The target is a DUF406 family protein from Tolumonas.

Target sequence: MTTVDHMEEVCEACGCVAEVGTIIRDGDDLVMIPVEGDNEEDARARQERYIAVAKEACPDVLVSSELQTVEDGVVLNTTLQFTCTAEKMIFEMRARFVR

Starting nanobody, numbered sequentially along the chain: QVQLVESGGGLVQAGDSLRLSCAASGRTSSVYLMAWFRQAPGKEREFVAAIVWNNGSTYYADSVRGRFTISKDNAKNTVNLRMNSLKSEDTAIYYCAANREVFPSLLRLPDYYDYWGQGTQVTVSS

All structures here are models, and the effects on binding are computed from them, not measured.

## Variant 1: E101I

Against the starting design, our first template, the E101I variant loses heavily on predicted affinity. Glu101, in the binder's CDR3, lies against the target's Ile33, and with isoleucine there the nanobody cannot be placed reliably. A hydrophobic neighbour might seem to invite a hydrophobic replacement, but isoleucine branches close to the backbone and may not suit this stretch of loop.

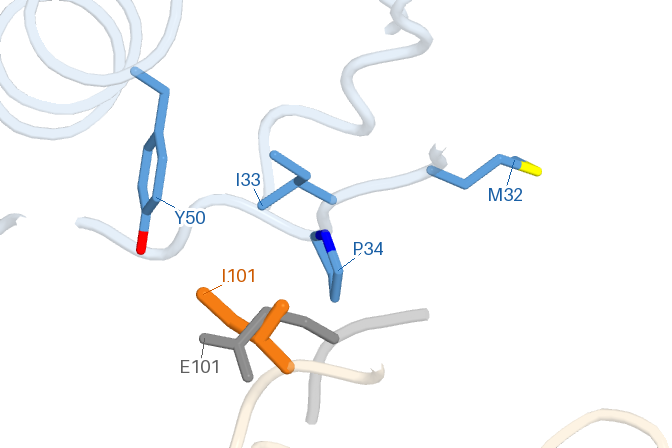
E101I, with the old side chain in gray, the new one in orange, and the target's Met32, Ile33, Pro34 and Tyr50 in blue. The close-ups each come from a single predicted structure, whose polar contacts are dashed; the discussion ignores those that don't recur across predictions.

## Variant 2: S29R

Judged against the template, the S29R variant's predicted hold on the target is looser. Ser29, in the binder's CDR1, has no consistent partner, and the arginine version settles into no trustworthy binding mode. Acidic target residues lie nearby, but their presence is not enough in this template, and the contacts do not explain the loss.

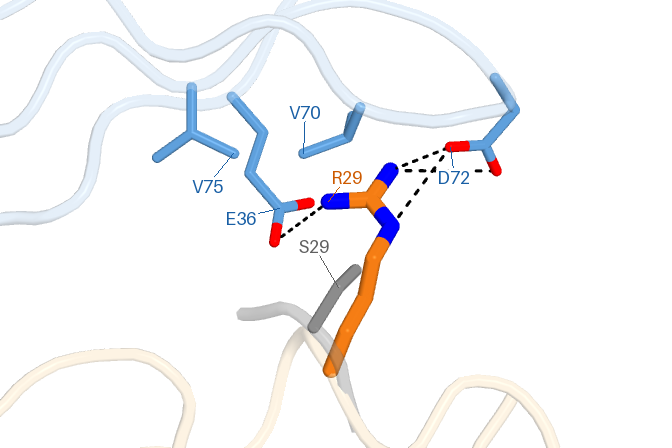
S29R, shown with the target's Glu36, Val70, Asp72 and Val75.

## Variant 3: V52T

What V52T does to modelled binding is weaken it sharply. Val52 of CDR2 rests on the target's Met32, whereas the threonine variant has no well-defined position on the target. The two side chains have nearly the same shape, so the likely trouble is a hydroxyl where a methyl group suited the nonpolar methionine.

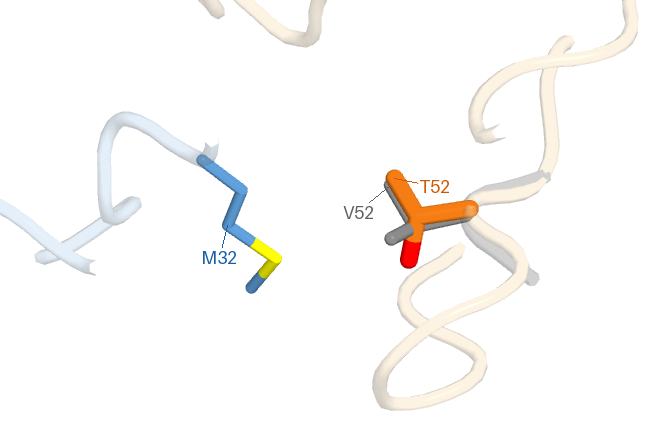
V52T beside the target's Met32, with the variant superposed on the earlier design's pose.

## Variant 4: L106V

The likely effect of L106V is that binding gets stronger, and this variant becomes the template. Leu106 of CDR3 lies against the target's Glu92, Met93 and Arg96, along one face of a helix. Valine keeps Met93 and Arg96, and the nanobody shifts. The binder's Asp111 now forms a salt bridge with Arg96, and its Tyr112 settles against the same arginine.

The cost falls on CDR1, where Arg27 loses its salt bridge to the target's Glu36, Ser30 its packing against that glutamate, and Tyr32 its hydrogen bond to the target's Asn77. My reading is that the shorter side chain lets CDR3 seat better around Arg96, and that this outweighs the losses.

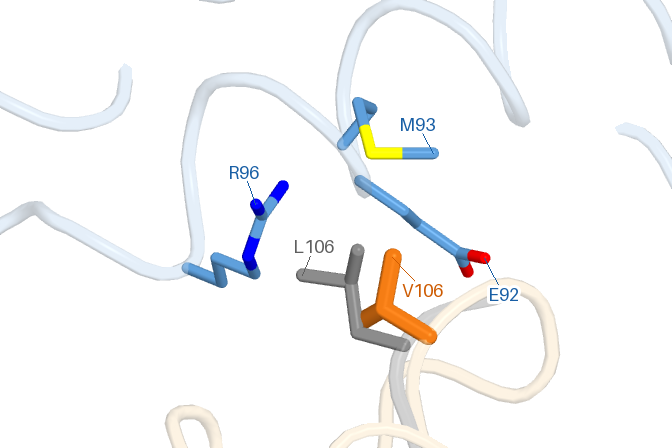
L106V with the target's Glu92, Met93 and Arg96, the old binder superposed on the new pose.

## Variant 5: Y112F

Set against the new template, Y112F loses on computed affinity. Tyrosine and phenylalanine at this CDR3 position both lie against the target's Arg96, so the contacts show no obvious cause. The hydroxyl is the only difference, and it may help by making the ring a better partner for a charged side chain.

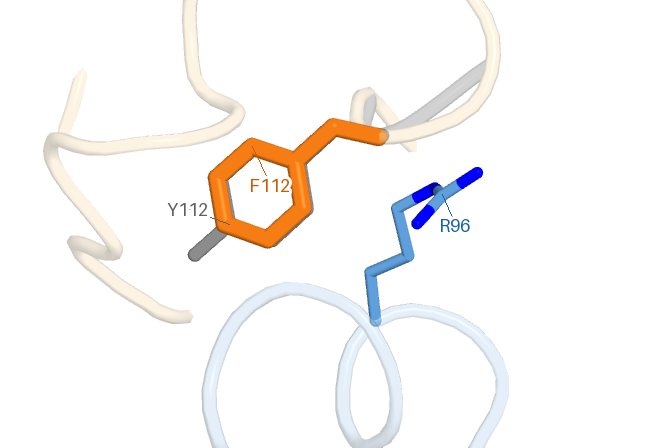
Y112F next to the target's Arg96.

## Variant 6: F103M

With F103M, the predicted grip is far looser than the template's. Phe103 of CDR3 nestles among the target's Val31 and Ile33, on a strand, and Tyr50, Phe91, Glu92, Ala95 and Arg96, on helices. Methionine yields no dependable model of the complex. It is hydrophobic too, which suggests that this pocket needs the breadth and rigidity of a ring as well.

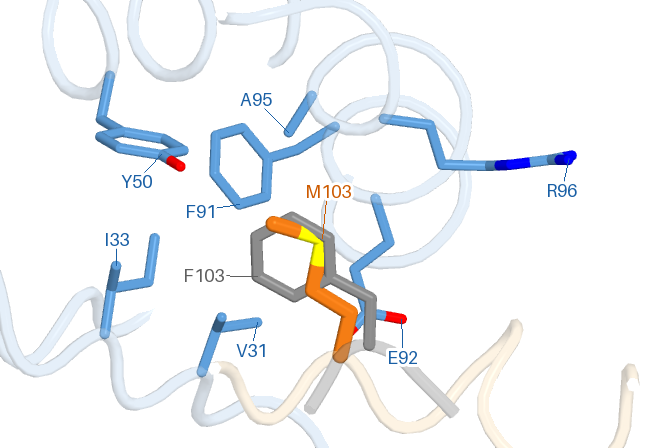
F103M among the target's Val31, Ile33, Tyr50, Phe91, Glu92, Ala95 and Arg96.

## Variant 7: R100G

R100G is predicted to weaken binding. Arg100 of CDR3 sits close to the target's Arg46, a pairing that looks repulsive, while glycine merely grazes the target's Pro34. Removing a like charge ought to help, so something else presumably outweighs it, perhaps a role for the arginine in holding the loop's shape.

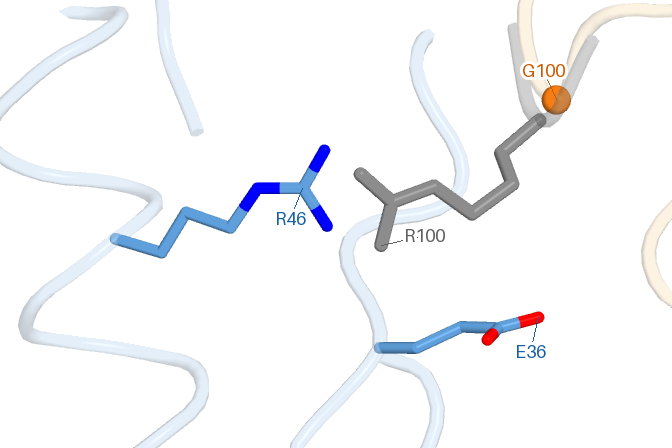
R100G, shown with the target's Glu36 and Arg46.

## Variant 8: L109I

The expected effect of L109I is much weaker binding. Leu109 is another CDR3 residue leaning on the target's Arg96, and with isoleucine the binding mode becomes uncertain. Size and hydrophobicity hardly change, so I suspect that moving the branch toward the backbone spoils the fit or the loop's conformation.

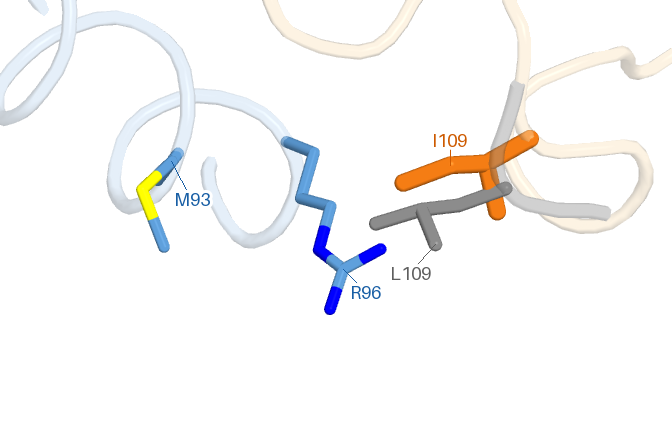
L109I beside the target's Met93 and Arg96.

## Variant 9: Y32N

The Y32N variant falls behind the template on predicted affinity. Tyr32 of CDR1 rests against the target's Pro34, which asparagine only brushes. The binder's Arg100 picks up packing against the target's Glu36, apparently too little to compensate. Aromatic rings pair well with proline, and a small amide probably cannot supply the same surface.

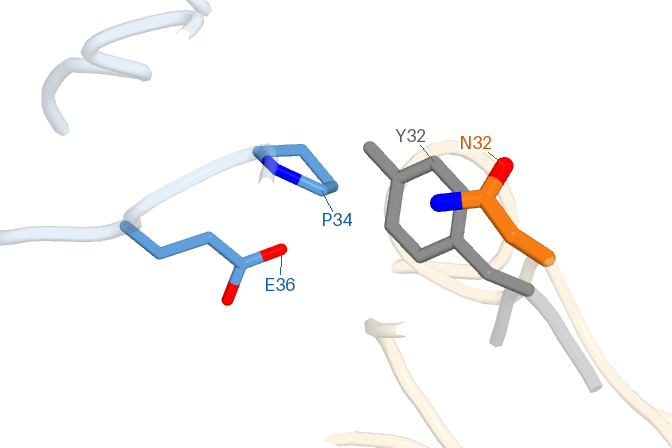
Y32N with the target's Pro34 and Glu36.

## Variant 10: P104E

Compared with the template, the P104E variant has a firmer modelled hold. In the shifted pose, Pro104 of CDR3 makes only glancing contact with the target's Glu92. Glutamate forms a salt bridge with the target's Lys88 and a backbone hydrogen bond to Glu92. Both may contribute, since the replacement supplies a complementary charge along with the backbone NH that proline lacks. The template now carries L106V and P104E.

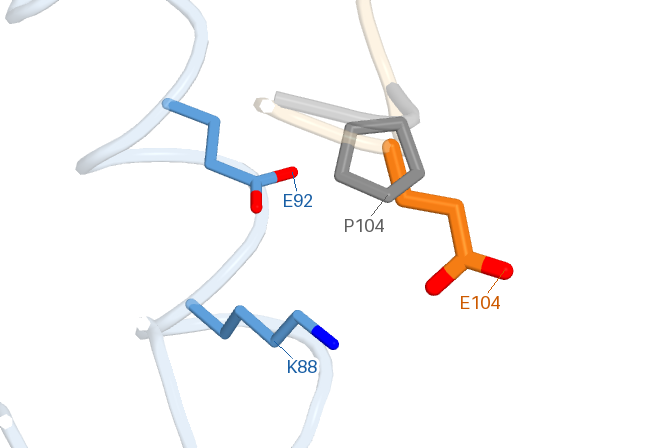
P104E with the target's Lys88 and Glu92.

## Variant 11: V106L

What the reversion V106L does to predicted binding is weaken it greatly. Leucine touches the target's Met93 and Arg96, as valine does, and the differences appear elsewhere in CDR3. Glu101 gains a hydrogen bond to the target's Tyr50, but Phe103 parts from that tyrosine, Ser105 leaves the target's Met89, and Asp111 loses its salt bridge with Arg96. This supports the idea that valine's smaller size lets its neighbours reach their partners.

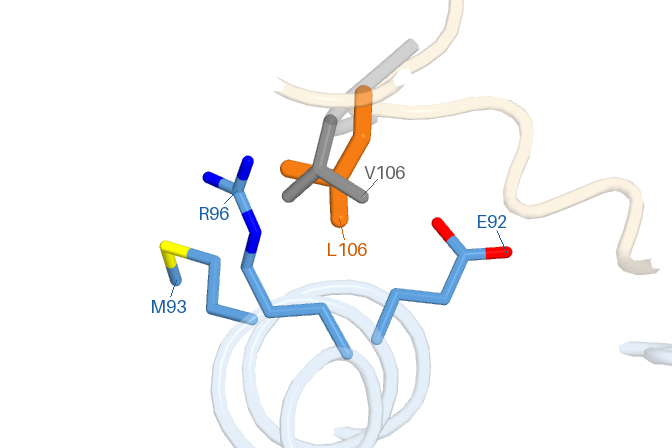
V106L beside the target's Glu92, Met93 and Arg96.

## Variant 12: R27K

The likely result of R27K is binding that is neither stronger nor weaker, so the template keeps arginine. Arg27 of CDR1 only skims the target's Glu36 and Asp72, and lysine skims Glu36 alone. With so little contact and the charge preserved, either side chain seems to serve.

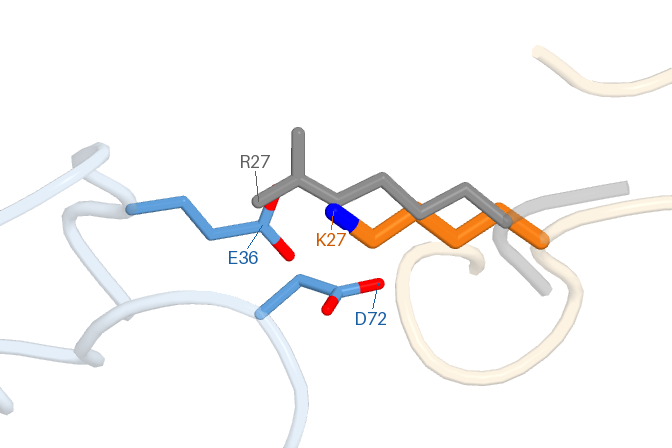
R27K with the target's Glu36 and Asp72.

## Variant 13: F103N

Against the template, F103N loses by a wide margin on computed affinity. The binder's Phe103 fills the pocket between the target's strand and helices, and with asparagine no convincing complex emerges. A short polar side chain would leave much of that space empty, and would give up water for largely nonpolar surroundings.

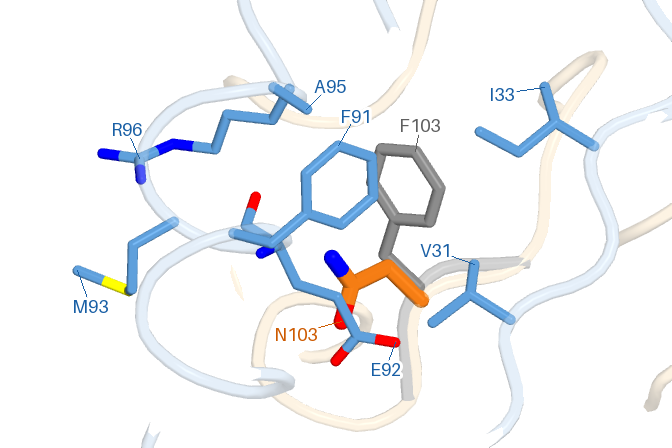
F103N superposed on the earlier design's pose, with the target's Val31, Ile33, Phe91, Glu92, Met93, Ala95 and Arg96.

## Variant 14: R100I

The R100I variant's predicted hold is far looser than the template's. Here the binder's Arg100 lies near both Arg46 and Arg99 of the target. Isoleucine makes marginal contact with the target's Pro34 and Arg46, and the binder's Phe103 comes away from the target's Tyr50. Glycine and isoleucine both remove the charge and both do worse, so arginine may support the CDR3 conformation in a way its contacts do not reveal.

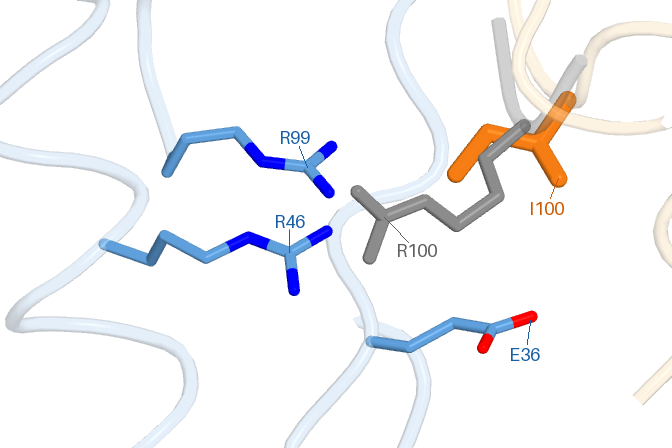
R100I with the target's Glu36, Arg46 and Arg99.

## Variant 15: S29R

On the current template, S29R is predicted to strengthen binding. Ser29 still has no lasting partner, but arginine now forms a salt bridge with Asp72, in a target loop. The same replacement did worse in the starting design. Plausibly the shift that came with L106V brings CDR1 within reach of Asp72, although P104E is also present and their roles cannot be separated. S29R joins both in the template.

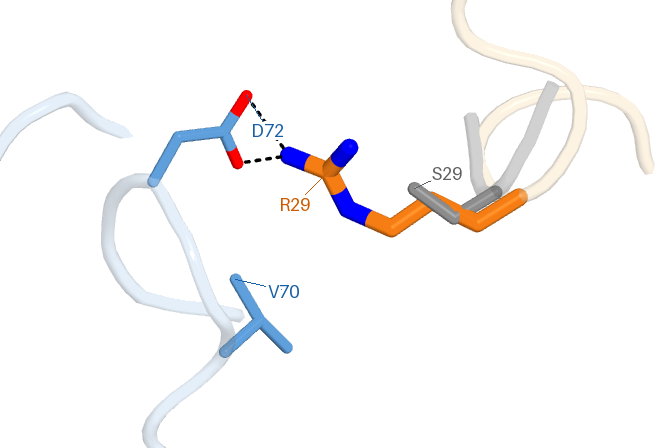
S29R with the target's Val70 and Asp72.

## Variant 16: R27L

The expected consequence of R27L is that binding gets much weaker. In this template the binder's Arg27 also forms a salt bridge with the target's Asp72, whereas leucine finds no stable contact. Together with the earlier tolerance of lysine, that points to positive charge as the useful property, though lysine was tried before this bridge appeared.

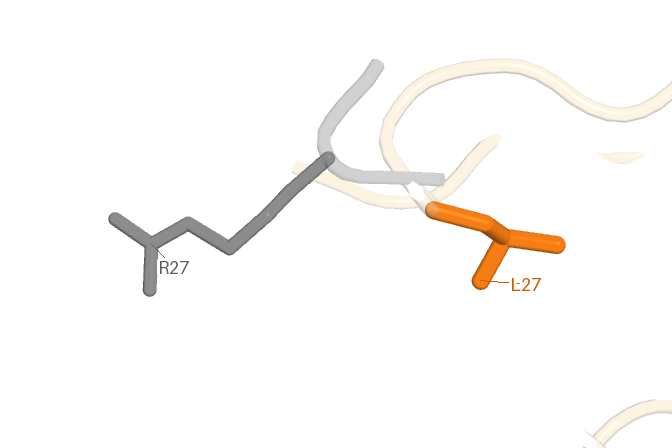
R27L, with the old binder superposed on the new pose and no target residue near enough to draw.

## Variant 17: F103G

The F103G variant trails far behind the template on predicted affinity. Glycine removes the whole ring that CDR3 sets against the target's Val31, Ile33, Tyr50 and the helix bearing Phe91, and the nanobody's placement is again unreliable. Methionine, asparagine and glycine all fare this way, which argues that Phe103 anchors the interface.

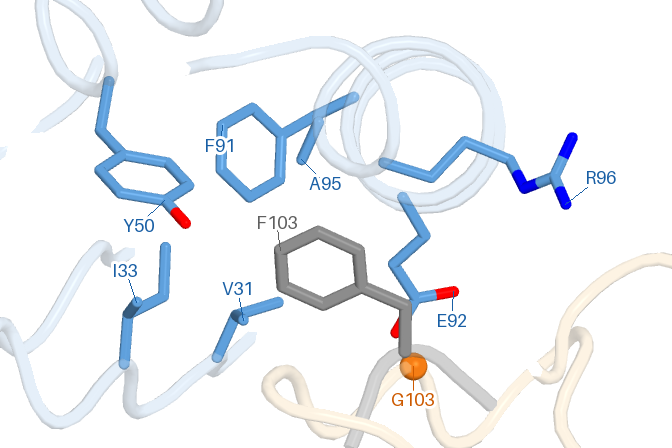
F103G among the target's Val31, Ile33, Tyr50, Phe91, Glu92, Ala95 and Arg96.

## The resulting design

The best design carries S29R, P104E and L106V. It is predicted to bind far better than the starting nanobody, and its interface is modelled with confidence.

Final sequence: QVQLVESGGGLVQAGDSLRLSCAASGRTRSVYLMAWFRQAPGKEREFVAAIVWNNGSTYYADSVRGRFTISKDNAKNTVNLRMNSLKSEDTAIYYCAANREVFESVLRLPDYYDYWGQGTQVTVSS

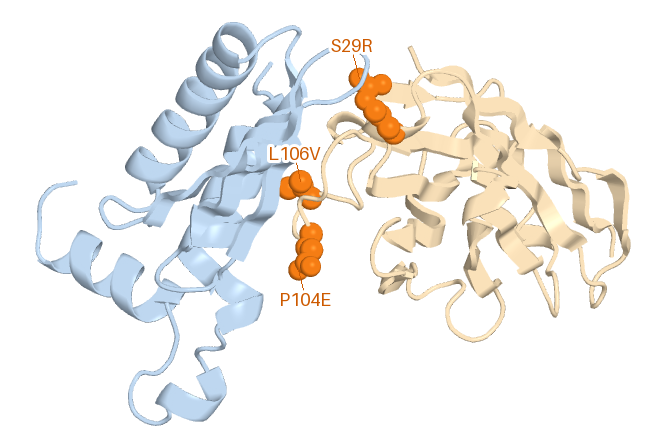
The whole final complex, with the target in pale blue, the binder in pale orange, and the side chains that differ from the start as orange spheres.

## What this target wants

The predictions favor a binder built around CDR3, with phenylalanine at 103 filling the pocket between the target's strand and helices. Next to it, they favor glutamate at 104 to pair with the target's Lys88, and a compact valine at 106 against its Met93 and Arg96. That arginine is also met by the binder's Leu109, Asp111 and Tyr112, while the binder's Ser105 hydrogen-bonds to the target's Glu92 and Asp114 pairs with the target's Arg99. Ser105 and the two aspartates were never replaced, so their importance is inferred from contacts alone.

In CDR1, the preference is for positive side chains at 27 and 29, facing the target's Asp72, and for tyrosine at 32 against its Pro34. Arginine at 29 helps only in the template that already has the CDR3 replacements, so a replacement that loses in one setting can deserve another try in a different one.

The models argue against giving up the ring at binder position 103 or 32, restoring leucine at 106, or removing the charge at 27. They also disfavor isoleucine at 101, and glycine or isoleucine in place of Arg100, however awkward its charge looks. Even V52T, L109I and Y112F lower predicted affinity, so chemical similarity alone is a poor guide to what this interface will accept.